Researcher: The target is regulatory protein zeste from Portunus trituberculatus: MITEVLVELVKEHFDVLNDKSTKFYALNKKAQAWQEIAGKFCDSTGHLKTPLQLHKIWENIKASRLATLKRPAAVGPLE

The starting antibody Fv, with its heavy (HC) and light (LC) chains each numbered sequentially, is: VH: EVQLQQSGPELVKPGASVKISCKTSGYTSTTYNMYWVKQSLGKSLEWIGGNIGDGIYTTYKQFFKGKATLTVDKSSSTAYMELRSLTSEDSAVYYCARTLNPKVFPPAFWGQGTSVTVSS VL: DIVMTQSQKFMSTSVGDRVSVTCKSSQNVENDLAWYQQKPGQSPKALIYSASTRYSGVPDHFTGSGSGTDFTLTISNVQSADLAEYFCQQLDDPPATFGGGTKLEIK

Structure prediction before any mutation:
Amino acid sequence: MITEVLVELVKEHFDVLNDKSTKFYALNKKAQAWQEIAGKFCDSTGHLKTPLQLHKIWENIKASRLATLKRPAAVGPLE
Amino acid sequence: EVQLQQSGPELVKPGASVKISCKTSGYTSTTYNMYWVKQSLGKSLEWIGGNIGDGIYTTYKQFFKGKATLTVDKSSSTAYMELRSLTSEDSAVYYCARTLNPKVFPPAFWGQGTSVTVSS
Amino acid sequence: DIVMTQSQKFMSTSVGDRVSVTCKSSQNVENDLAWYQQKPGQSPKALIYSASTRYSGVPDHFTGSGSGTDFTLTISNVQSADLAEYFCQQLDDPPATFGGGTKLEIK
């Protein structure tokens, strides 16, 4: 339910969030995308989550799905 | 007027940890990048790492992974760097630096520096 | 890591002269290059970003130029207050490495 809302919001921003670039420009674009996701998440669910909290939740979702399904693109400290 | 105020000098023994703070005062904006820089006496500036997008992403120079931990508390406009397992090689002045304009990528504002001295 | 090289560690000049501080990157960093001034006992002060754009309040006798791998900070009509060390920094790709610095001496 709340997880499903987050997954759909990430899909809407996937081109930015899945960019493999390590450049500072790409990192700043990703950070901006999380700000937008946080605003939309609050509007849709009424739950206040920070961009950082939602990013952490998403990283946990990816780790669980990676363990089950293998691959999407790996992320490091830059992701 | 924008100012970055760092915590005061540290004189510590080898093996200890220190946590340096960097507080931004003055005009505020929505998204902040904070970078940390080391300068040993008489030497060049060395980029340690940075918090991107108020800490959503954190990047480190490889050498400083495991040595430094960079965090941000947006509610207090304060960034932190913790240095662990200190040795004499960690004795330096440490700077925080940031931009308050997301269109201006390099840091425009620098803290006053925090001296860390590791002595036996 | 991208290596930033300032080949001249020291430069000597006189008040009123023109000097050029050079900086080379080990790979193309586009225009993602900043210049800093550091006076003894002080924090670095930002001068130039995007290779050629001055920060607000920076005197217009500081001029940045170059792109890609070769960059220059030009100081025209050098003043005694320009006695400092000058650093370049690339901000294209982490880690955001600095050049080794160039100390400008006034004689």

Modeller: All structures and binding effects here are computed predictions, not experimental measurements.

Researcher: The first trial is HC Y to M at position 35. What happens?

Modeller: The tyrosine rests against target F24. Predicted binding is essentially unchanged, so the starting design remains the reference. Methionine makes no lasting contact, while the HC P102 backbone gains a hydrogen bond to target N28, which may offset the loss.

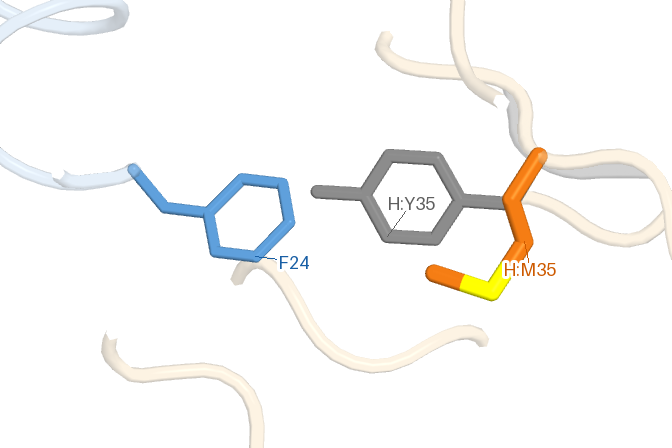
HC Y to M at position 35 beside target F24, with the old side chain gray, the new one orange and the target blue. Dashes in these pictures mark polar contacts in a single prediction; the text counts only contacts that most of the models share.

Researcher: And LC A to V at position 96?

Modeller: The alanine also touches target F24. This variant is a poorer predicted binder. Valine fails to keep that contact, and LC D92 loses its packing against target K23 and its backbone hydrogen bond to F24. A branched side chain may displace the loop.

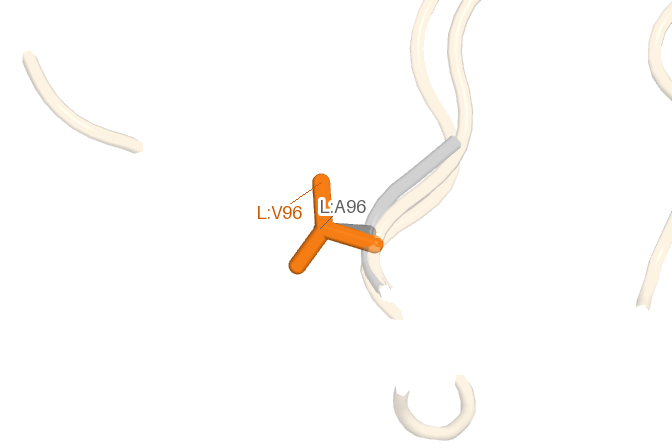
LC A to V at position 96, with the old binder overlaid on the new pose.

Researcher: What about HC T to D at position 31 with LC D to I at position 92?

Modeller: The threonine grazes target Q35; the aspartate has a salt bridge to target K23 and a backbone hydrogen bond with F24. The pair is predicted to improve binding and becomes the reference. HC D31 hydrogen-bonds to target Q35, LC I92 keeps only the backbone bond, HC F105 reaches target Y25, and HC Y57 leaves target L27. The salt bridge seems dispensable, though neither mutation can be credited alone.

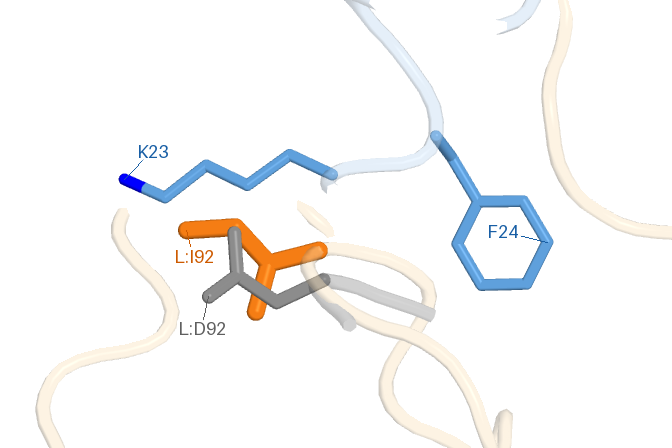
LC D to I at position 92, with target K23 and F24.

Researcher: How does LC L to W at position 91 fare?

Modeller: The leucine lies against target F24. Predicted binding stays about level, and the mutation is not kept. Tryptophan meets the same ring, so its extra bulk apparently adds little here.

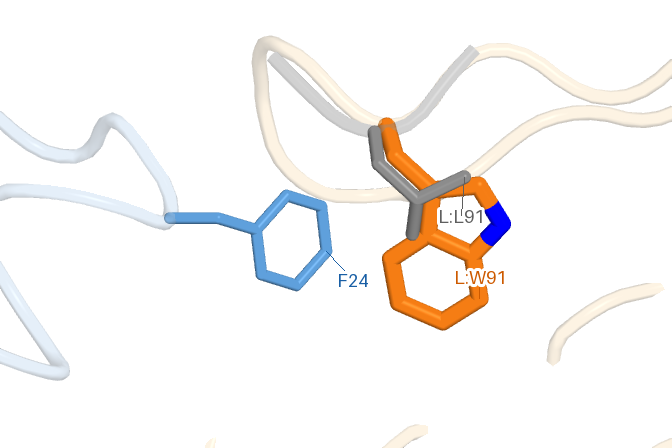
LC L to W at position 91, beside target F24.

Researcher: Take LC I to W at position 92 with LC A to L at position 96.

Modeller: Both original residues engage target F24, isoleucine through its backbone and alanine by packing. The combination is predicted to impair binding. Tryptophan adds target K23 and Y25, and leucine retains F24, but HC W47 loses that ring and HC I56 loses target A31 and its backbone bond to H55. Added bulk may shift the whole fit.

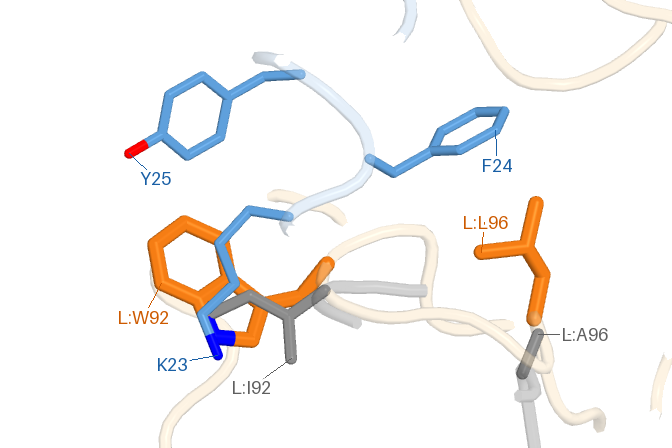
LC I to W at position 92 and A to L at position 96, with target K23, F24 and Y25.

Researcher: What of HC I to F at position 56 with HC Y to G at position 57?

Modeller: The isoleucine nestles among target A31, W34, P51, L52 and H55. The tyrosine contacts target K30, W34 and H55, hydrogen-bonding to W34. The result is a far poorer predicted binder. It cannot be placed reliably, so its contacts are unknown. Glycine plausibly removes a supporting ring and loosens the loop, but the two effects are inseparable.

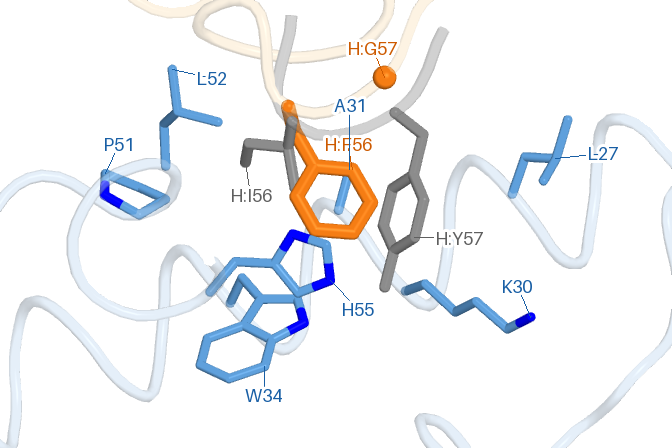
HC I to F at position 56 and Y to G at position 57, with target residues including K30, W34 and H55.

Researcher: And HC I to F at position 56 with HC Y to W at position 35?

Modeller: The isoleucine occupies that same patch around target W34, and the tyrosine touches target F24. These mutations are predicted to impair binding. Phenylalanine keeps the packing partners but not the backbone bond, the new tryptophan has no stable contact, and HC Y57 loses target W34 and H55. The phenylalanine may crowd its neighbour.

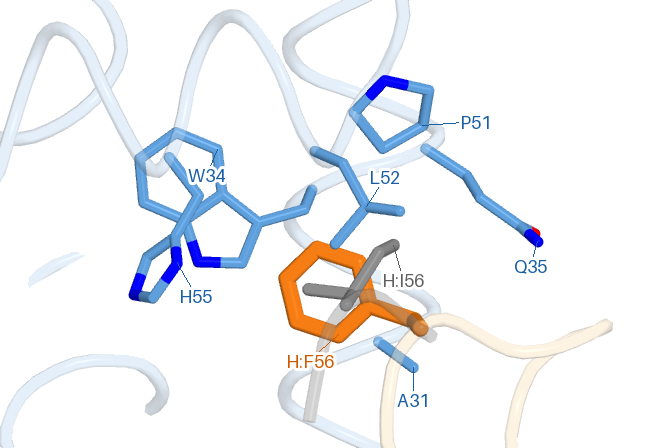
HC I to F at position 56, with target residues including W34, P51, L52 and H55.

Researcher: What does LC A to V at position 96 do in the current reference?

Modeller: The alanine still sits against target F24. The mutant is a much poorer predicted binder. Valine does touch F24 this time, but HC F105 loses target Y25, and contacts with target H55 thin out. With the earlier valine and leucine, this suggests room for only a small side chain.

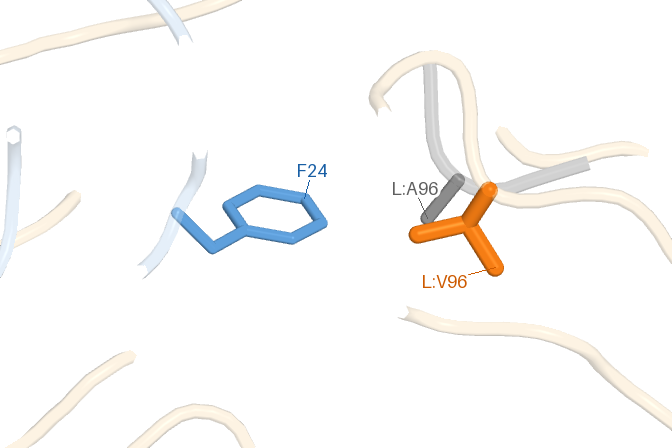
LC A to V at position 96, beside target F24.

Researcher: How about HC D to K at position 31 with HC G to P at position 55?

Modeller: The aspartate hydrogen-bonds to target Q35, and the glycine skims target L52. The pair is predicted to impair binding severely. Lysine only brushes Q35 and proline remains marginal, while HC I56 loses its backbone bond and LC L91 leaves target F24. Lost hydrogen bonding or proline's restricted backbone could be responsible.

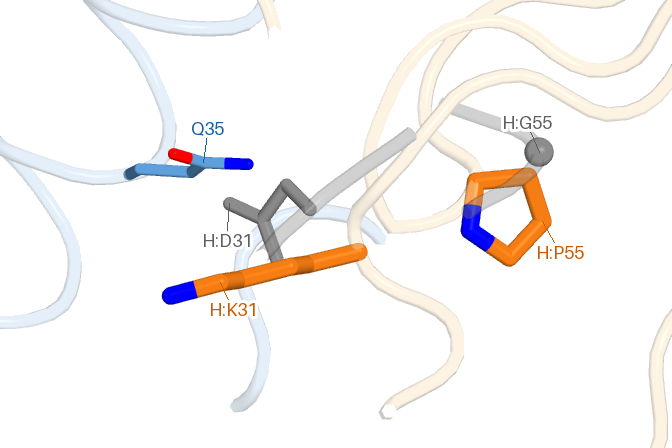
HC D to K at position 31 and G to P at position 55, with target Q35.

Researcher: What happens with HC P to L at position 102?

Modeller: This CDR-H3 proline scarcely reaches target N28. Predicted binding is about the same, so the reference stands. Leucine contacts target N28, A31 and Q32, and its backbone hydrogen-bonds to N28. However, HC I56 and Y57 give up contacts with target A31 and H55, perhaps cancelling the gain.

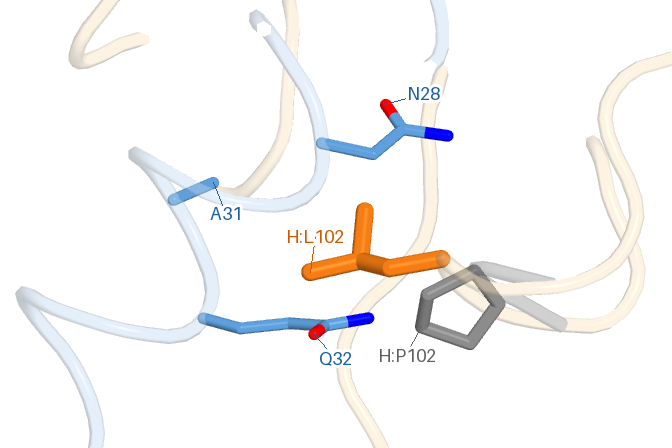
HC P to L at position 102, with target N28, A31 and Q32.

Researcher: And HC D to Y at position 31 with HC Y to E at position 57?

Modeller: The aspartate bonds to target Q35, while the original tyrosine spans target K30, W34 and H55. This is a far poorer predicted binder. HC Y31 touches target Q35 and hydrogen-bonds to N28, but glutamate meets only target L27. Losing the ring beside W34 probably matters, though this trial does not isolate it.

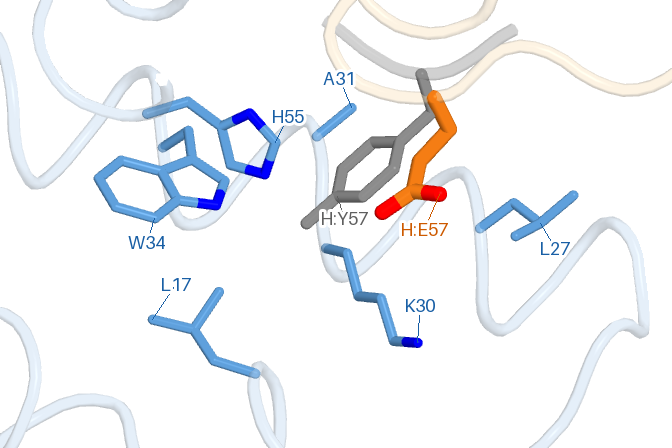
HC Y to E at position 57, with target residues including L27, K30, W34 and H55.

Researcher: What about HC D to H at position 31 with HC D to L at position 54?

Modeller: Both aspartates are near target Q35, the first hydrogen-bonded and the second just within reach. Replacing them is predicted to impair binding. Histidine leans on Q35 without the bond, leucine finds no consistent partner, and LC L91 loses target F24. Packing may be an inadequate substitute for the polar contact.

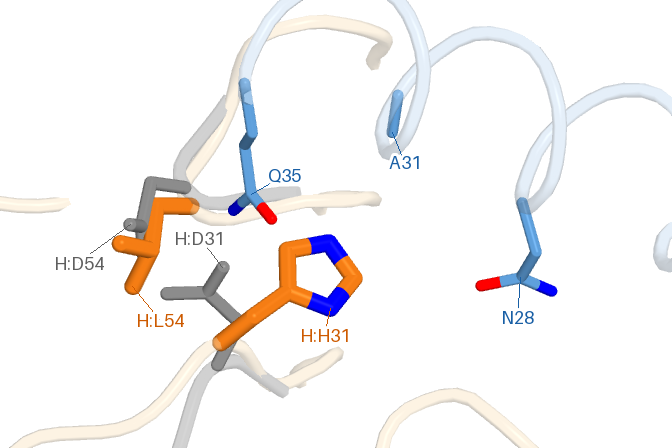
HC D to H at position 31 and D to L at position 54, with target N28, A31 and Q35.

Researcher: Suppose HC P to L at position 102 and LC L to W at position 91 come together.

Modeller: The proline grazes target N28, and the LC leucine touches target F24. The double mutant is a better predicted binder and becomes the reference. HC L102 lies along target A31, Q32 and Q35, with backbone hydrogen bonds to N28 and Q32, while LC W91 keeps target F24. HC D54 gains a bond to the target L52 backbone, although some H55 contacts go. Each mutation was neutral alone, so they seem to cooperate; the contacts do not show how.

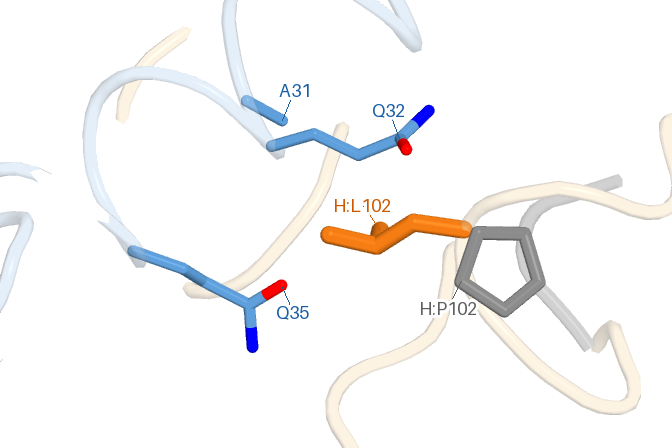
HC P to L at position 102, with target A31, Q32 and Q35.

Researcher: What does LC P to Q at position 94 do?

Modeller: The proline rests against target K23 and F24. The mutation is predicted to improve binding and joins the reference. Glutamine retains F24 and hydrogen-bonds to the target T22 backbone. LC D93 also bonds to T22, and HC Y57 regains target L27. An amide side chain can donate a hydrogen bond where proline cannot, which probably suits this target loop.

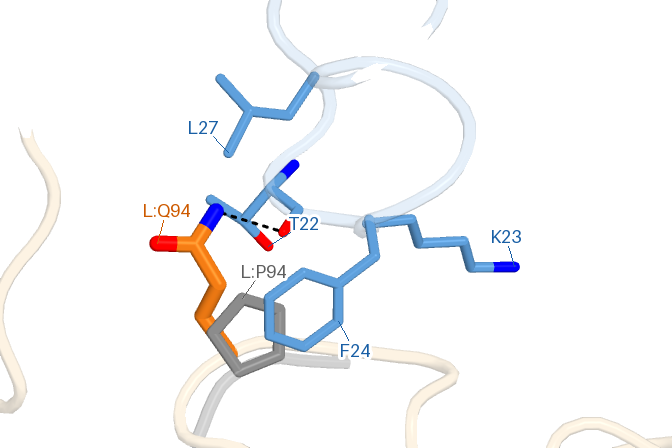
LC P to Q at position 94, with target T22, K23, F24 and L27.

Researcher: And HC Y to E at position 57 by itself?

Modeller: The tyrosine now contacts target L27, K30 and W34, hydrogen-bonding to W34. The variant is a poorer predicted binder. Glutamate keeps L27 and forms a salt bridge with K30, but loses W34. The charge pair apparently cannot replace the aromatic packing and hydrogen bond.

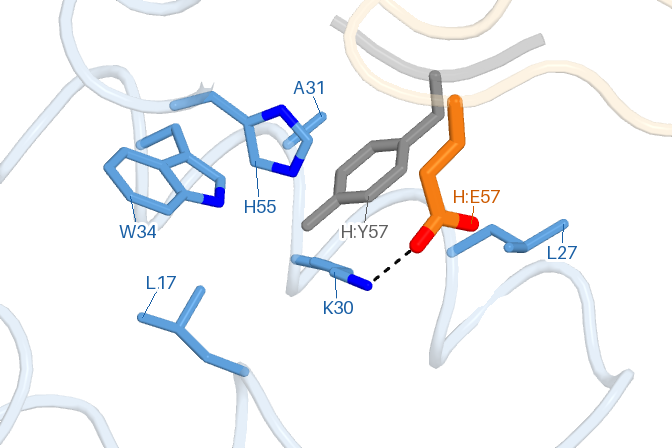
HC Y to E at position 57, with target residues including L27, K30 and W34.

Researcher: How does HC I to S at position 56 fare?

Modeller: The isoleucine fits among target W34, P51, L52 and H55. Serine is predicted to impair binding greatly. It hydrogen-bonds to the L52 backbone and, through its own backbone, to H55, but the packing disappears. This patch seems to need nonpolar bulk more than hydrogen bonds.

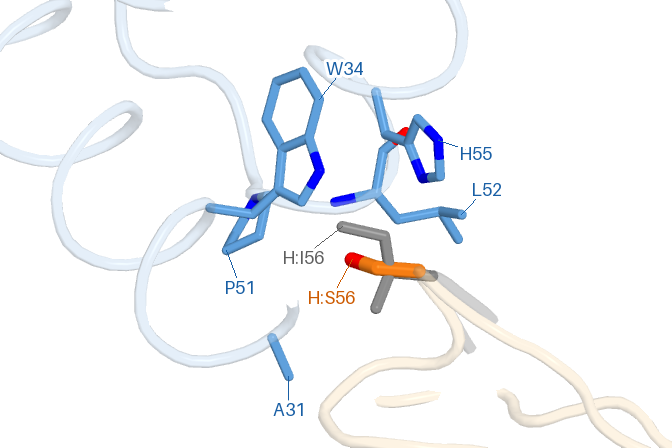
HC I to S at position 56, with target A31, W34, P51, L52 and H55.

Researcher: What about HC D to F at position 31 with HC I to F at position 56?

Modeller: The aspartate bonds to target Q35, and the isoleucine fills that same patch. The pair gives a poorer predicted binder. HC F31 touches target Q35 and P51 without hydrogen bonding, HC F56 trades target P51 for A31, and HC D54 loses its bond to target L52. The rings may be too bulky, though either could be responsible.

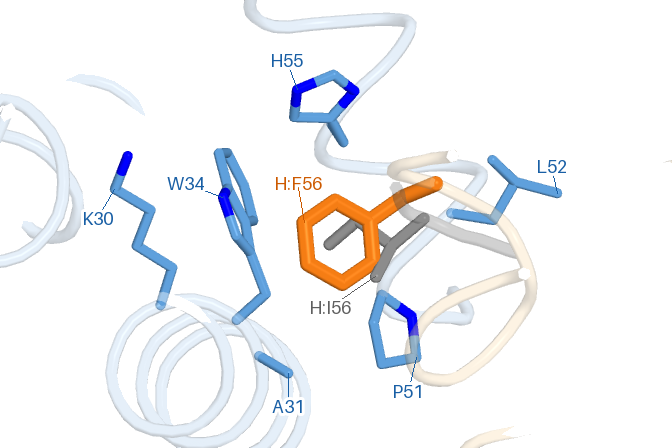
HC I to F at position 56, with target residues including A31, W34, L52 and H55.

Researcher: Which design is best overall?

Modeller: The current reference, a far better predicted binder than the start, with a confidently modelled interface. Its HC carries T to D at position 31 and P to L at position 102. Its LC carries L to W at position 91, D to I at position 92 and P to Q at position 94.

Its sequence is: VH: EVQLQQSGPELVKPGASVKISCKTSGYTSTDYNMYWVKQSLGKSLEWIGGNIGDGIYTTYKQFFKGKATLTVDKSSSTAYMELRSLTSEDSAVYYCARTLNLKVFPPAFWGQGTSVTVSS VL: DIVMTQSQKFMSTSVGDRVSVTCKSSQNVENDLAWYQQKPGQSPKALIYSASTRYSGVPDHFTGSGSGTDFTLTISNVQSADLAEYFCQQWIDQPATFGGGTKLEIK

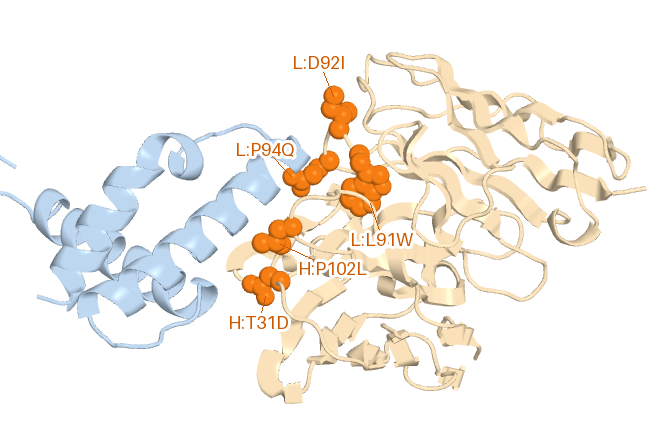
The final complex, with the target pale blue, the binder pale orange and side chains differing from the start as orange spheres.

Researcher: What does this target want from a binder?

Modeller: The predictions favor branched nonpolar bulk at HC 56 and tyrosine at HC 57, both against target W34. Around target F24, they favor aromatic neighbours, including HC W47, HC F105 and LC W91, with a small alanine at LC 96 and a backbone hydrogen bond from LC 92. Glutamine at LC 94 suits the target T22 backbone. HC D31 and HC L102 engage the target helix from N28 to Q35, although they, like LC W91, show gains only in paired mutations.

The predictions argue against enlarging LC 96, putting serine at HC 56, or trading the HC 57 ring for a charge. Phenylalanine at HC 56, proline at HC 55 and replacements for HC D31 also look unfavorable, with less certainty because each appears only alongside another mutation.